# Editing a nanobody against a PALP domain protein

The target is a tryptophan synthase beta chain-like PALP domain-containing protein from Bacteroidota, and the sequence used may be just one domain of it. The binding site combines a helical face, an exposed strand and nearby loops.

Target sequence: MSSLNSKSLKKGIICSSASNHAQGVAYACNKLNVKGIIYMPITTPLQKIDQVNYFGKKSIEIILTGNTYDGAQQAAMAHSIESNIEFINPFDDLKVIEGPATVGM

Starting nanobody (VHH, 125 residues): EVQLVESGGGLVQPGGSLRLSCAASGFTIRYYMMAWFRQAPGKEREGVSGIIVIRNKPYYADSVKGRFTISSDNAKNTVYLQMNSLRPEDTAVYYCARRRGISPGFDWSSGYDYWGKGTLVTVSS

Backbone model:
């Protein structure tokens, strides 16, 4: 099992999410003291925004853009490319972010 | 293009009131944190008030809490600062700023990507 190295994590991570995986990413960023930029569509329910902020604390920043998940994802991937910040797919990569410290949840 | 235009500054006596407006164009304020800063002559710019627009959640510097009220109007894409019980030490150029992302705490130190040109408030006899 491989994790992002510490130099990649110093730049932080970028992801997009319309699901409960955003909360997991936020929690992992807070626990690992890694900056997380989470793109969510403008249609995201306020309760979801509040939960992501609660788990991420000051380690995360939410960017609301795009009318759909695909629009938010495209914006996140563009930001990742332009800034050389790692894009993380929260559905498949949550374990990568959490690494050995949180195996098994 | 993103623009922020402040208005409503002027000369007012101590104890008076003013309402500042920050009209935004090129983006929708609902999806951002918006803030007011001020800078008095010879002093560093300081945070005054901010708002997470989508949550209508305000933040205030201790020096203005209870006297100033921040609000927003999504239909007009505008943020307001109602300033009551004004004091001579409130004299400054007031700036509106946009923060790129939303976070749970108000942070005056980073993340502000667009600024207005400011509006002068003078509190004097």
């Amino acid at each position: 099992m491989s994790s992002l190295n510490s130099k990649s994590l110093k730049k932080g991570i970028i992801c997009s999410s319309a699901s409960n995986h955003a909360q997991g990413v936020a929690y992992a960023c807070n626990k690992l003291n890694v900056k997380g930029i989470i793109y969510m569509p403008i249609t995201t329910p306020l309760q979801k925004i509040d939960q992501v902020n609660y788990f991420g604390k000051k380690s995360i920043e939410i960017i609301l853009t795009g009318n759909t998940y695909d629009g938010a994802q495209q914006a996140a991937m563009a930001h990742s490319i332009e800034s050389n910040i790692e894009f993380i797919n929260p559905f498949d990569d949550l374990k990568v972010i959490e690494g050995p410290a949180t195996v098994g949840m | 293009e993103v623009q922020l235009v402040e208005s409503g500054g002027g000369l007012v006596q101590p104890g008076g009131s003013l309402r500042l407006s920050c009209a935004a164009s090129g983006f929708t304020i609902r999806y951002y944190m918006m803030a007011w800063f001020r800078q008095a002559p010879g002093k560093e710019r300081e945070g005054v008030s901010g708002i997470i627009v989508i949550r209508n959640k305000p933040y205030y510097a201790d020096s203005v809490k209870g006297r100033f009220t921040i609000s927003s109007d999504n239909a007009k894409n505008t943020v307001y600062l109602q300033m009551n019980s004004l004091r001579p030490e409130d004299t400054a150029v007031y700036y509106c700023a946009r923060r790129r992302g939303i976070s749970p705490g108000f942070d005056w130190s980073s993340g502000y990507d667009y600024w207005g040109k400011g509006t002068l408030v003078t509190v004097s006899s």

The structures and the effects of each sequence change are computed predictions, not measurements. Numbering is sequential along each chain and follows no antibody scheme.

In the starting design, binder Tyr31 in CDR1 rests against target Ile42 and Leu64. In CDR2, Ile54 meets target Leu46, and Arg55 forms a salt bridge with target Asp50. CDR3 follows the target strand, with Arg100 pairing with target Glu61 and Ile102 hydrogen-bonding backbone to backbone with target Ile62.

All edits are to the binder. Each variant is built on and compared with the reference, the best design so far.

## Tyr31→Phe + Arg99→Ser + Gly101→His

This variant is predicted to bind worse than the starting design. In the reference, Tyr31 covers a hydrophobic patch, Arg99 grazes target Glu61, and the Gly101 backbone hydrogen-bonds to that glutamate. The variant cannot be placed reliably, and no single edit can be blamed.

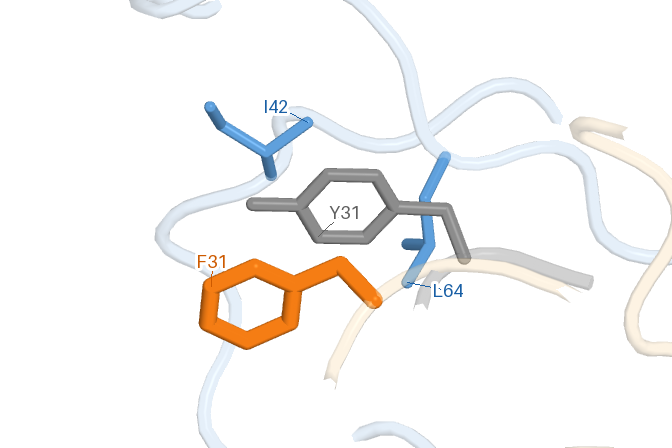
Tyr31→Phe beside target Ile42 and Leu64, with the old side chain gray, the new one orange and target residues blue. In every panel, a dashed line is a polar contact in that particular model; only those that persist from model to model count as bonds in the text.

## Tyr31→Met

Modelled binding with Tyr31→Met is weaker than that of the reference, and the pose is uncertain. Methionine is hydrophobic, but its flexible chain may cover target Ile42 and Leu64 less well than a flat ring.

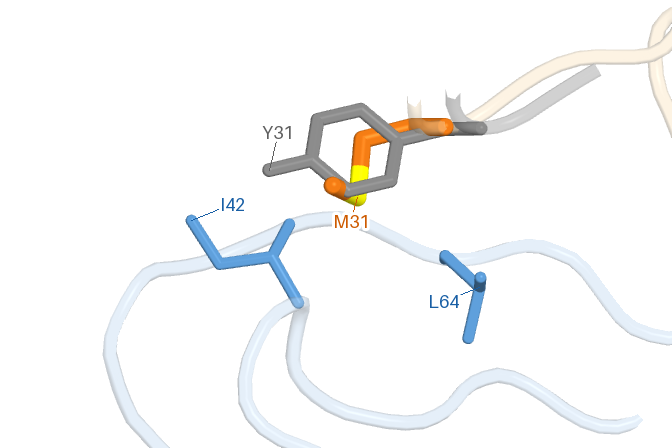
Tyr31→Met beside target Ile42 and Leu64.

## Ile102→Val

Relative to the reference, Ile102→Val is expected to bind worse. Valine could keep the backbone bond to target Ile62, so poorer reach toward target Leu64 is a plausible cause, though no dependable pose confirms it.

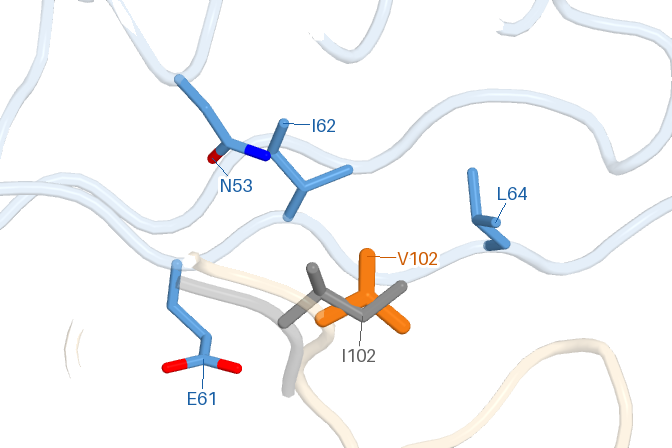
Ile102→Val near target Ile62 and Leu64.

## Tyr31→Gly

The Tyr31→Gly variant is a worse predicted binder than the reference. Glycine removes the side chain that lay against target Ile42 and Leu64, which may explain why no clear binding mode emerges.

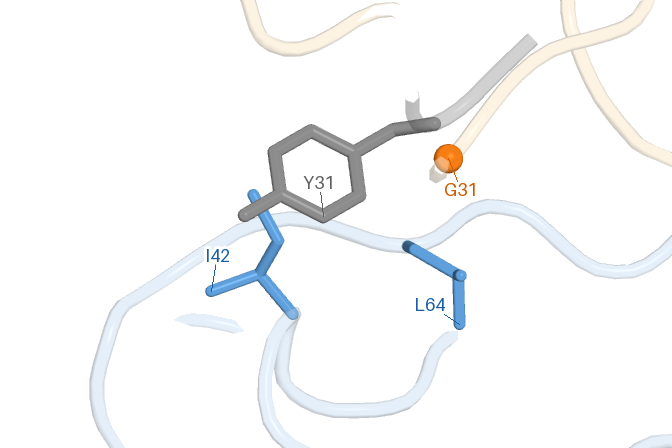
Tyr31→Gly beside target Ile42 and Leu64.

## Gly101→Glu

With Gly101→Glu, the nanobody is computed to bind worse. The glycine backbone bonds to target Glu61, so a glutamate here could bring both crowding and charge repulsion. Its own contacts remain unresolved.

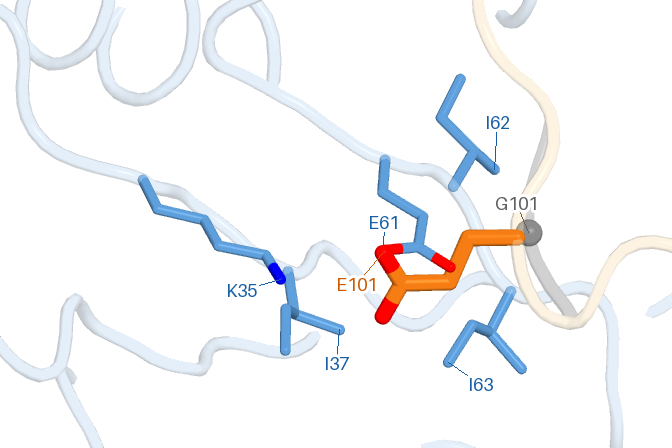
Gly101→Glu overlaid on the earlier pose, near target Lys35, Glu61 and Ile63.

## Phe106→His

Predicted binding with Phe106→His is far stronger, and this variant becomes the reference. Phenylalanine had no lasting contact, whereas histidine lies against target Lys58 and hydrogen-bonds to it. A smaller, polar ring seems to suit this charged loop.

The rest of CDR3 shifts too, which may contribute. Arg100 gives up its salt bridge to target Glu61 and meets target His79, while Arg99 now pairs with that glutamate. Ile102 gains a backbone bond to target Glu61 and packing against target Ile62. Gly101 loses its bond to target Glu61, and Pro104 leaves target Asn53.

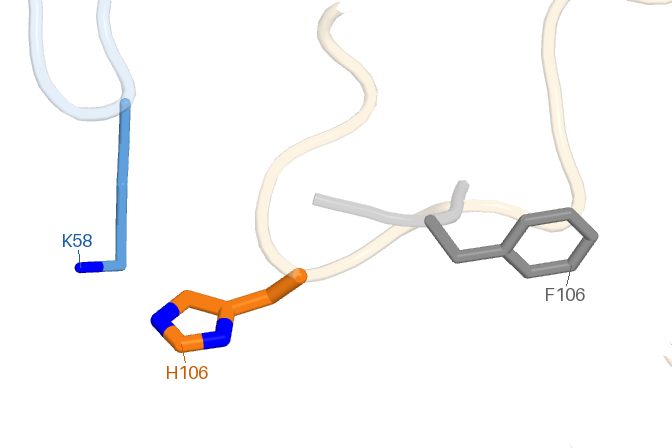
Phe106→His beside target Lys58, with the old binder overlaid on the new pose.

## Arg99→Asp + Arg100→Leu + Ser103→Tyr

Relative to the reference, which now carries His106, this variant is expected to bind far worse. Aspartate puts a like charge where Arg99 paired with target Glu61. The other edits replace Arg100, which lies against target Ile63 and His79, and Ser103, which hydrogen-bonds to target Asn53 and Glu61. The pose is unreliable, and any of the three could be responsible.

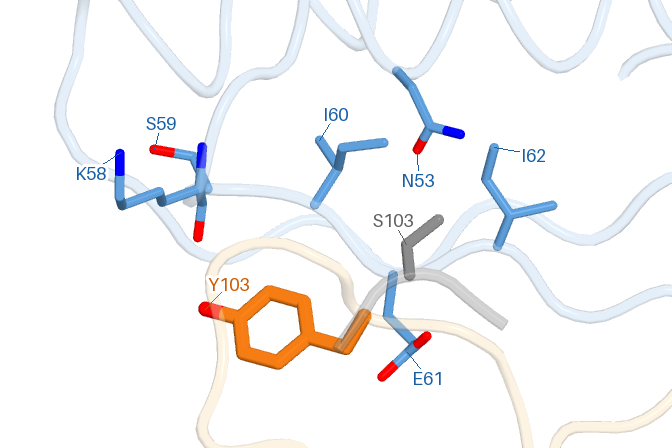
Ser103→Tyr overlaid on the earlier pose, near target Asn53 and Glu61.

## Ile54→Leu + Arg55→Gly + Ser103→Pro

This variant is a far worse predicted binder, with no settled placement. Leucine reshapes the side chain facing target Leu46, glycine cannot form the salt bridge to target Asp50, and proline lacks serine's hydrogen-bond donors. Their effects cannot be separated here.

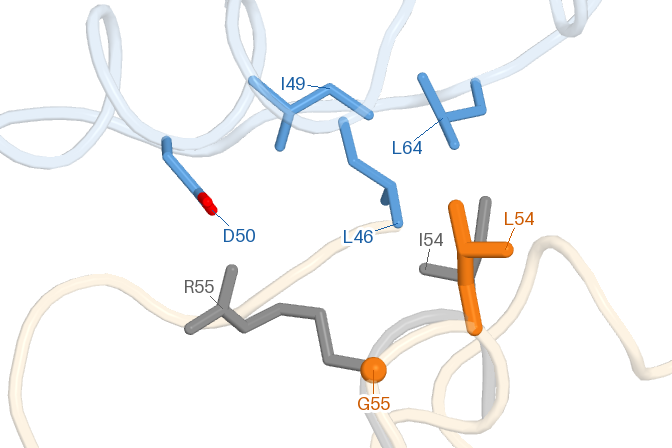
Ile54→Leu + Arg55→Gly overlaid on the earlier pose, near target Leu46 and Asp50.

## Tyr31→Trp + Arg100→Ala + Ser103→Tyr

With these edits, the nanobody is computed to bind far worse. Positions 31 and 103 gain bulk, while alanine removes most of the side chain that reached target Ile63 and His79. Crowding or lost packing could be at fault, but the structure is too uncertain to tell.

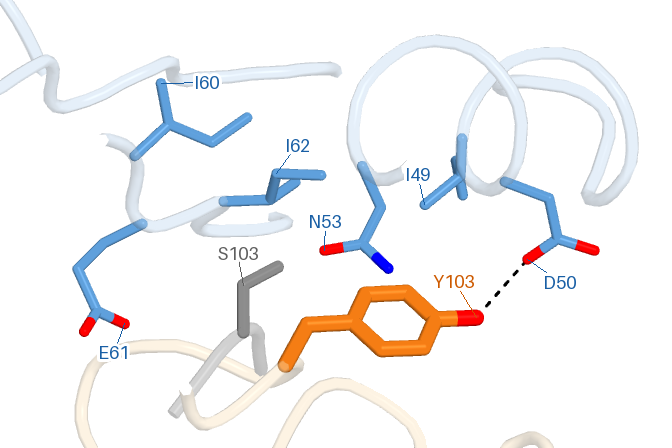
Ser103→Tyr near target Asp50, Asn53 and Glu61.

## Ser103→Arg

Modelled binding with Ser103→Arg is far weaker than that of the reference. Serine nestles against target Glu61, bonding to it through the backbone, and also hydrogen-bonds to target Asn53. Arginine finds no convincing arrangement and may be too large for this space.

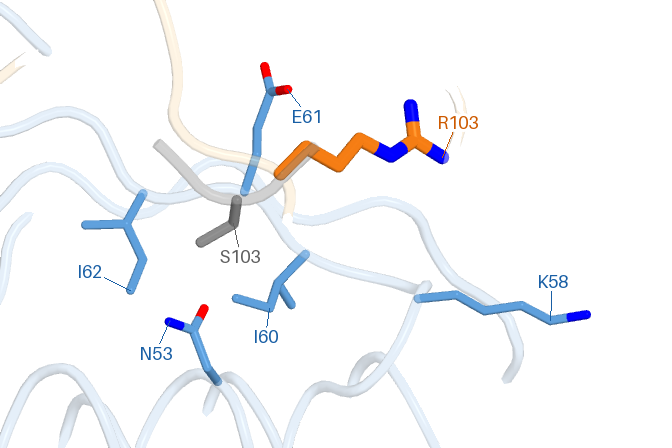
Ser103→Arg near target Asn53, Lys58 and Glu61.

## Arg100→Asp

Relative to the reference, Arg100→Asp is expected to bind far worse, and its placement is doubtful. A short, acidic side chain probably cannot replace the long arginine lying across target Ile63 and His79.

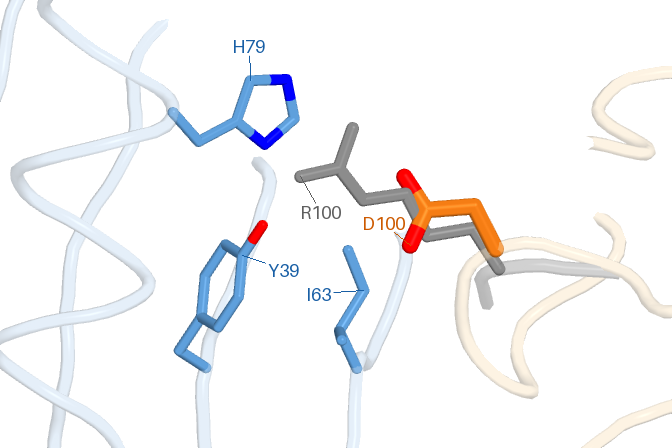
Arg100→Asp overlaid on the earlier pose, near target Tyr39, Ile63 and His79.

## Arg55→Phe + Arg99→Ala + Gly101→Pro

This variant is a far worse predicted binder and yields no trustworthy complex. It removes the salt-bridge partners of target Asp50 and Glu61, and stiffens the backbone where Gly101 skims the target strand. Each change could contribute.

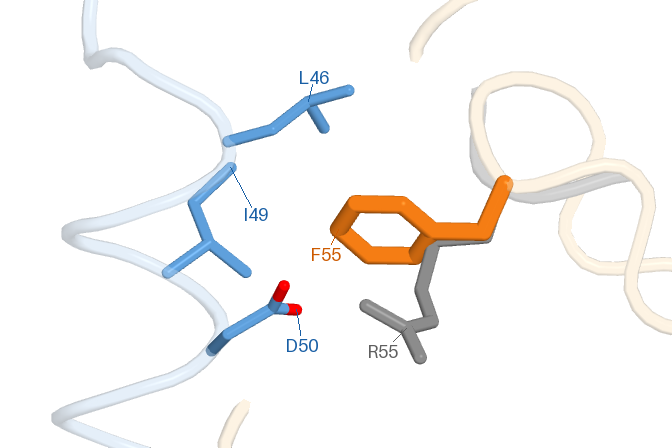
Arg55→Phe overlaid on the earlier pose, near target Leu46, Ile49 and Asp50.

## Pro104→Val

With Pro104→Val, the nanobody is computed to bind far worse. Proline only brushes target Glu61 and valine's position is unresolved, so the contacts do not explain the loss.

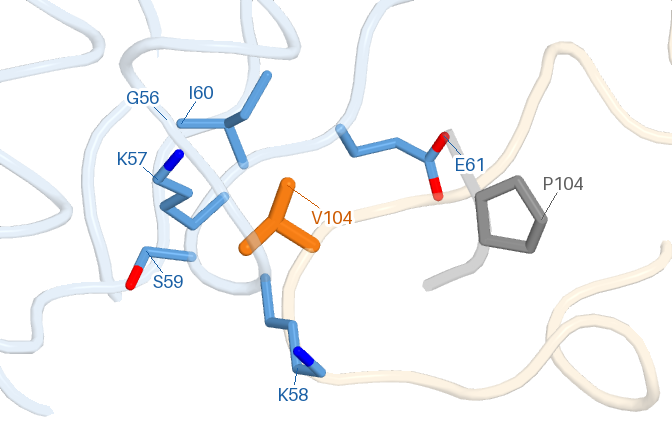
Pro104→Val overlaid on the earlier pose, near target Lys57, Lys58 and Glu61.

## Ser103→Pro

Predicted binding with Ser103→Pro alone is far weaker, with no well-defined pose. Proline has neither a hydroxyl nor a backbone NH, so it probably disrupts serine's hydrogen bonds to target Asn53 and Glu61.

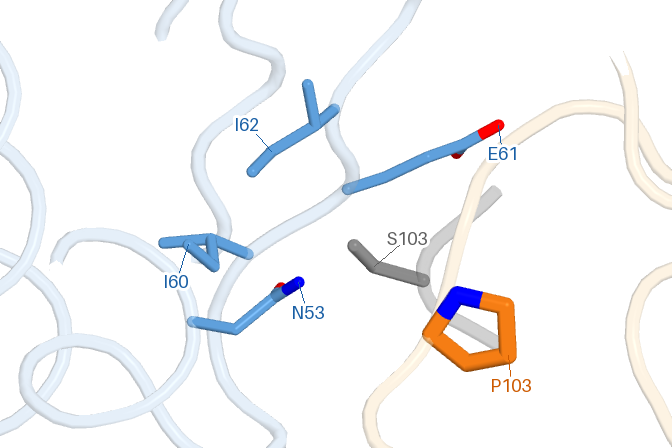
Ser103→Pro near target Asn53 and Glu61.

## Gly105→Tyr

Relative to the reference, Gly105→Tyr is expected to bind better, and it is carried forward with His106. Glycine made no persistent contact, but tyrosine lies against target Lys57 and Lys58, whose long hydrocarbon segments plausibly suit an aromatic ring.

Pro104 regains contact with target Asn53 as Ser103 loses its hydrogen bond there. Ile102 also loses its backbone bond to target Glu61 and its packing against target Ile62. The gains apparently outweigh these losses.

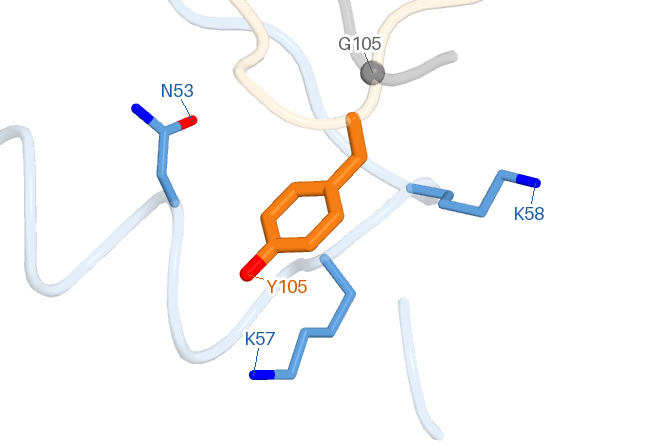
Gly105→Tyr beside target Asn53, Lys57 and Lys58.

## Arg99→Tyr

The Arg99→Tyr variant is a far worse predicted binder than the new reference. The salt bridge to target Glu61 gives way to a glancing contact. Arg100 takes over the pairing but leaves target His79, suggesting that one arginine cannot fill both roles.

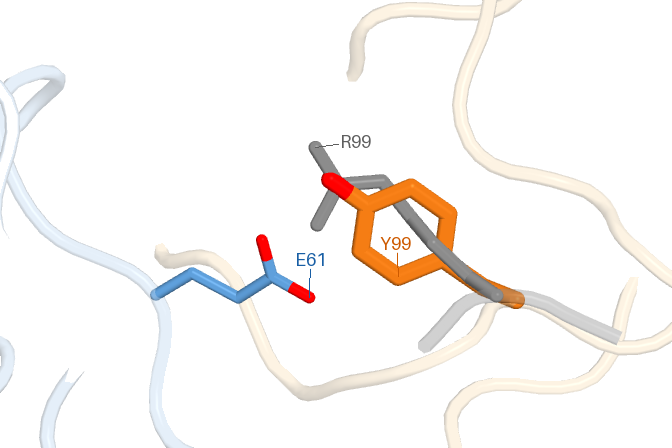
Arg99→Tyr beside target Glu61.

## Ile52→Val + Pro104→Tyr + His106→Gly

With these edits, the nanobody is computed to bind better, and all three are kept. Where proline simply rested against target Asn53, Tyr104 contacts both target Asp50 and Asn53, hydrogen-bonding to the first and making a backbone hydrogen bond with the second. Tyr105 also gains contact with target Asn53.

Position 52 has no stable target contact before or after. His106 no longer holds target Lys58 in the reference, and Gly106 only grazes it. The contacts make Tyr104 a plausible contributor, but no variant isolates it.

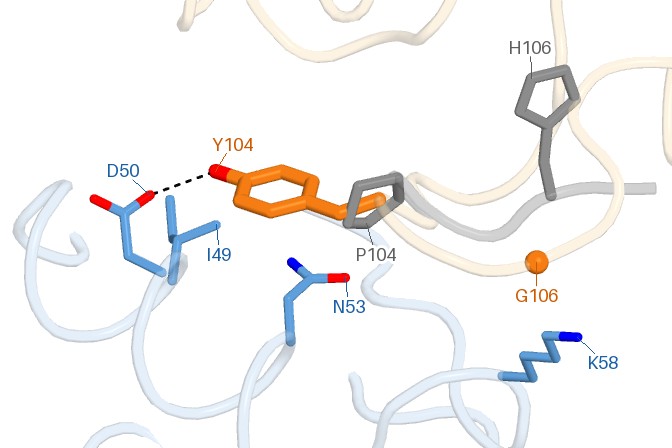
Pro104→Tyr + His106→Gly near target Asp50, Asn53 and Lys58.

## The final design and what the target wants

The best design carries Ile52→Val + Pro104→Tyr + Gly105→Tyr + Phe106→Gly, the last by way of histidine. It is predicted to bind far better than the start, and its interface is modelled with confidence.

Final sequence: EVQLVESGGGLVQPGGSLRLSCAASGFTIRYYMMAWFRQAPGKEREGVSGIVVIRNKPYYADSVKGRFTISSDNAKNTVYLQMNSLRPEDTAVYYCARRRGISYYGDWSSGYDYWGKGTLVTVSS

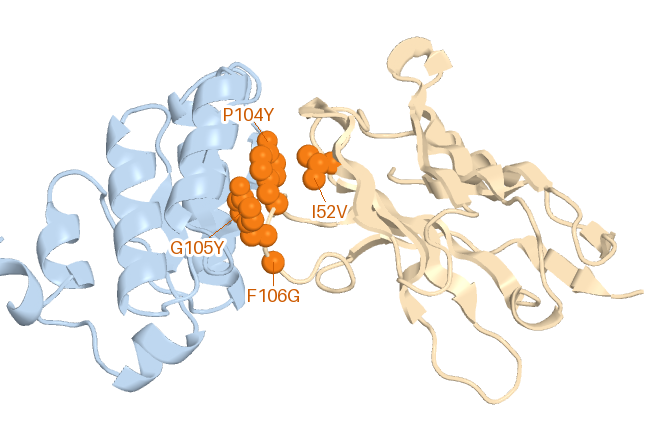
The final complex, with the target pale blue, the binder pale orange and side chains that differ from the start as orange spheres.

The predictions favor a CDR3 that follows the target strand. Binder Arg99 supplies a positive charge for target Glu61, and the long Arg100 side chain spans target Ile63 and His79. Ile102 pairs its backbone with target Ile62 and sets a hydrophobic side chain against target Leu64.

Farther along the loop, the favored design has two tyrosines: Tyr104 offers a ring and hydrogen bonds to target Asp50 and Asn53, and Tyr105 covers target Asn53, Lys57 and Lys58. Histidine at binder position 106 is much preferred to phenylalanine in the starting loop, but appears dispensable with both tyrosines present.

Outside CDR3, the predictions favor keeping Tyr31 against target Ile42 and Leu64. Hydrophobic Ile54 and positively charged Arg55 complement target Leu46 and Asp50, although neither is edited alone.

On the binder, the predictions argue against acidic residues at 100 or 101, tyrosine at 99, methionine or glycine at 31, and valine at 102 or 104. They also favor the small, polar Ser103 over arginine or proline.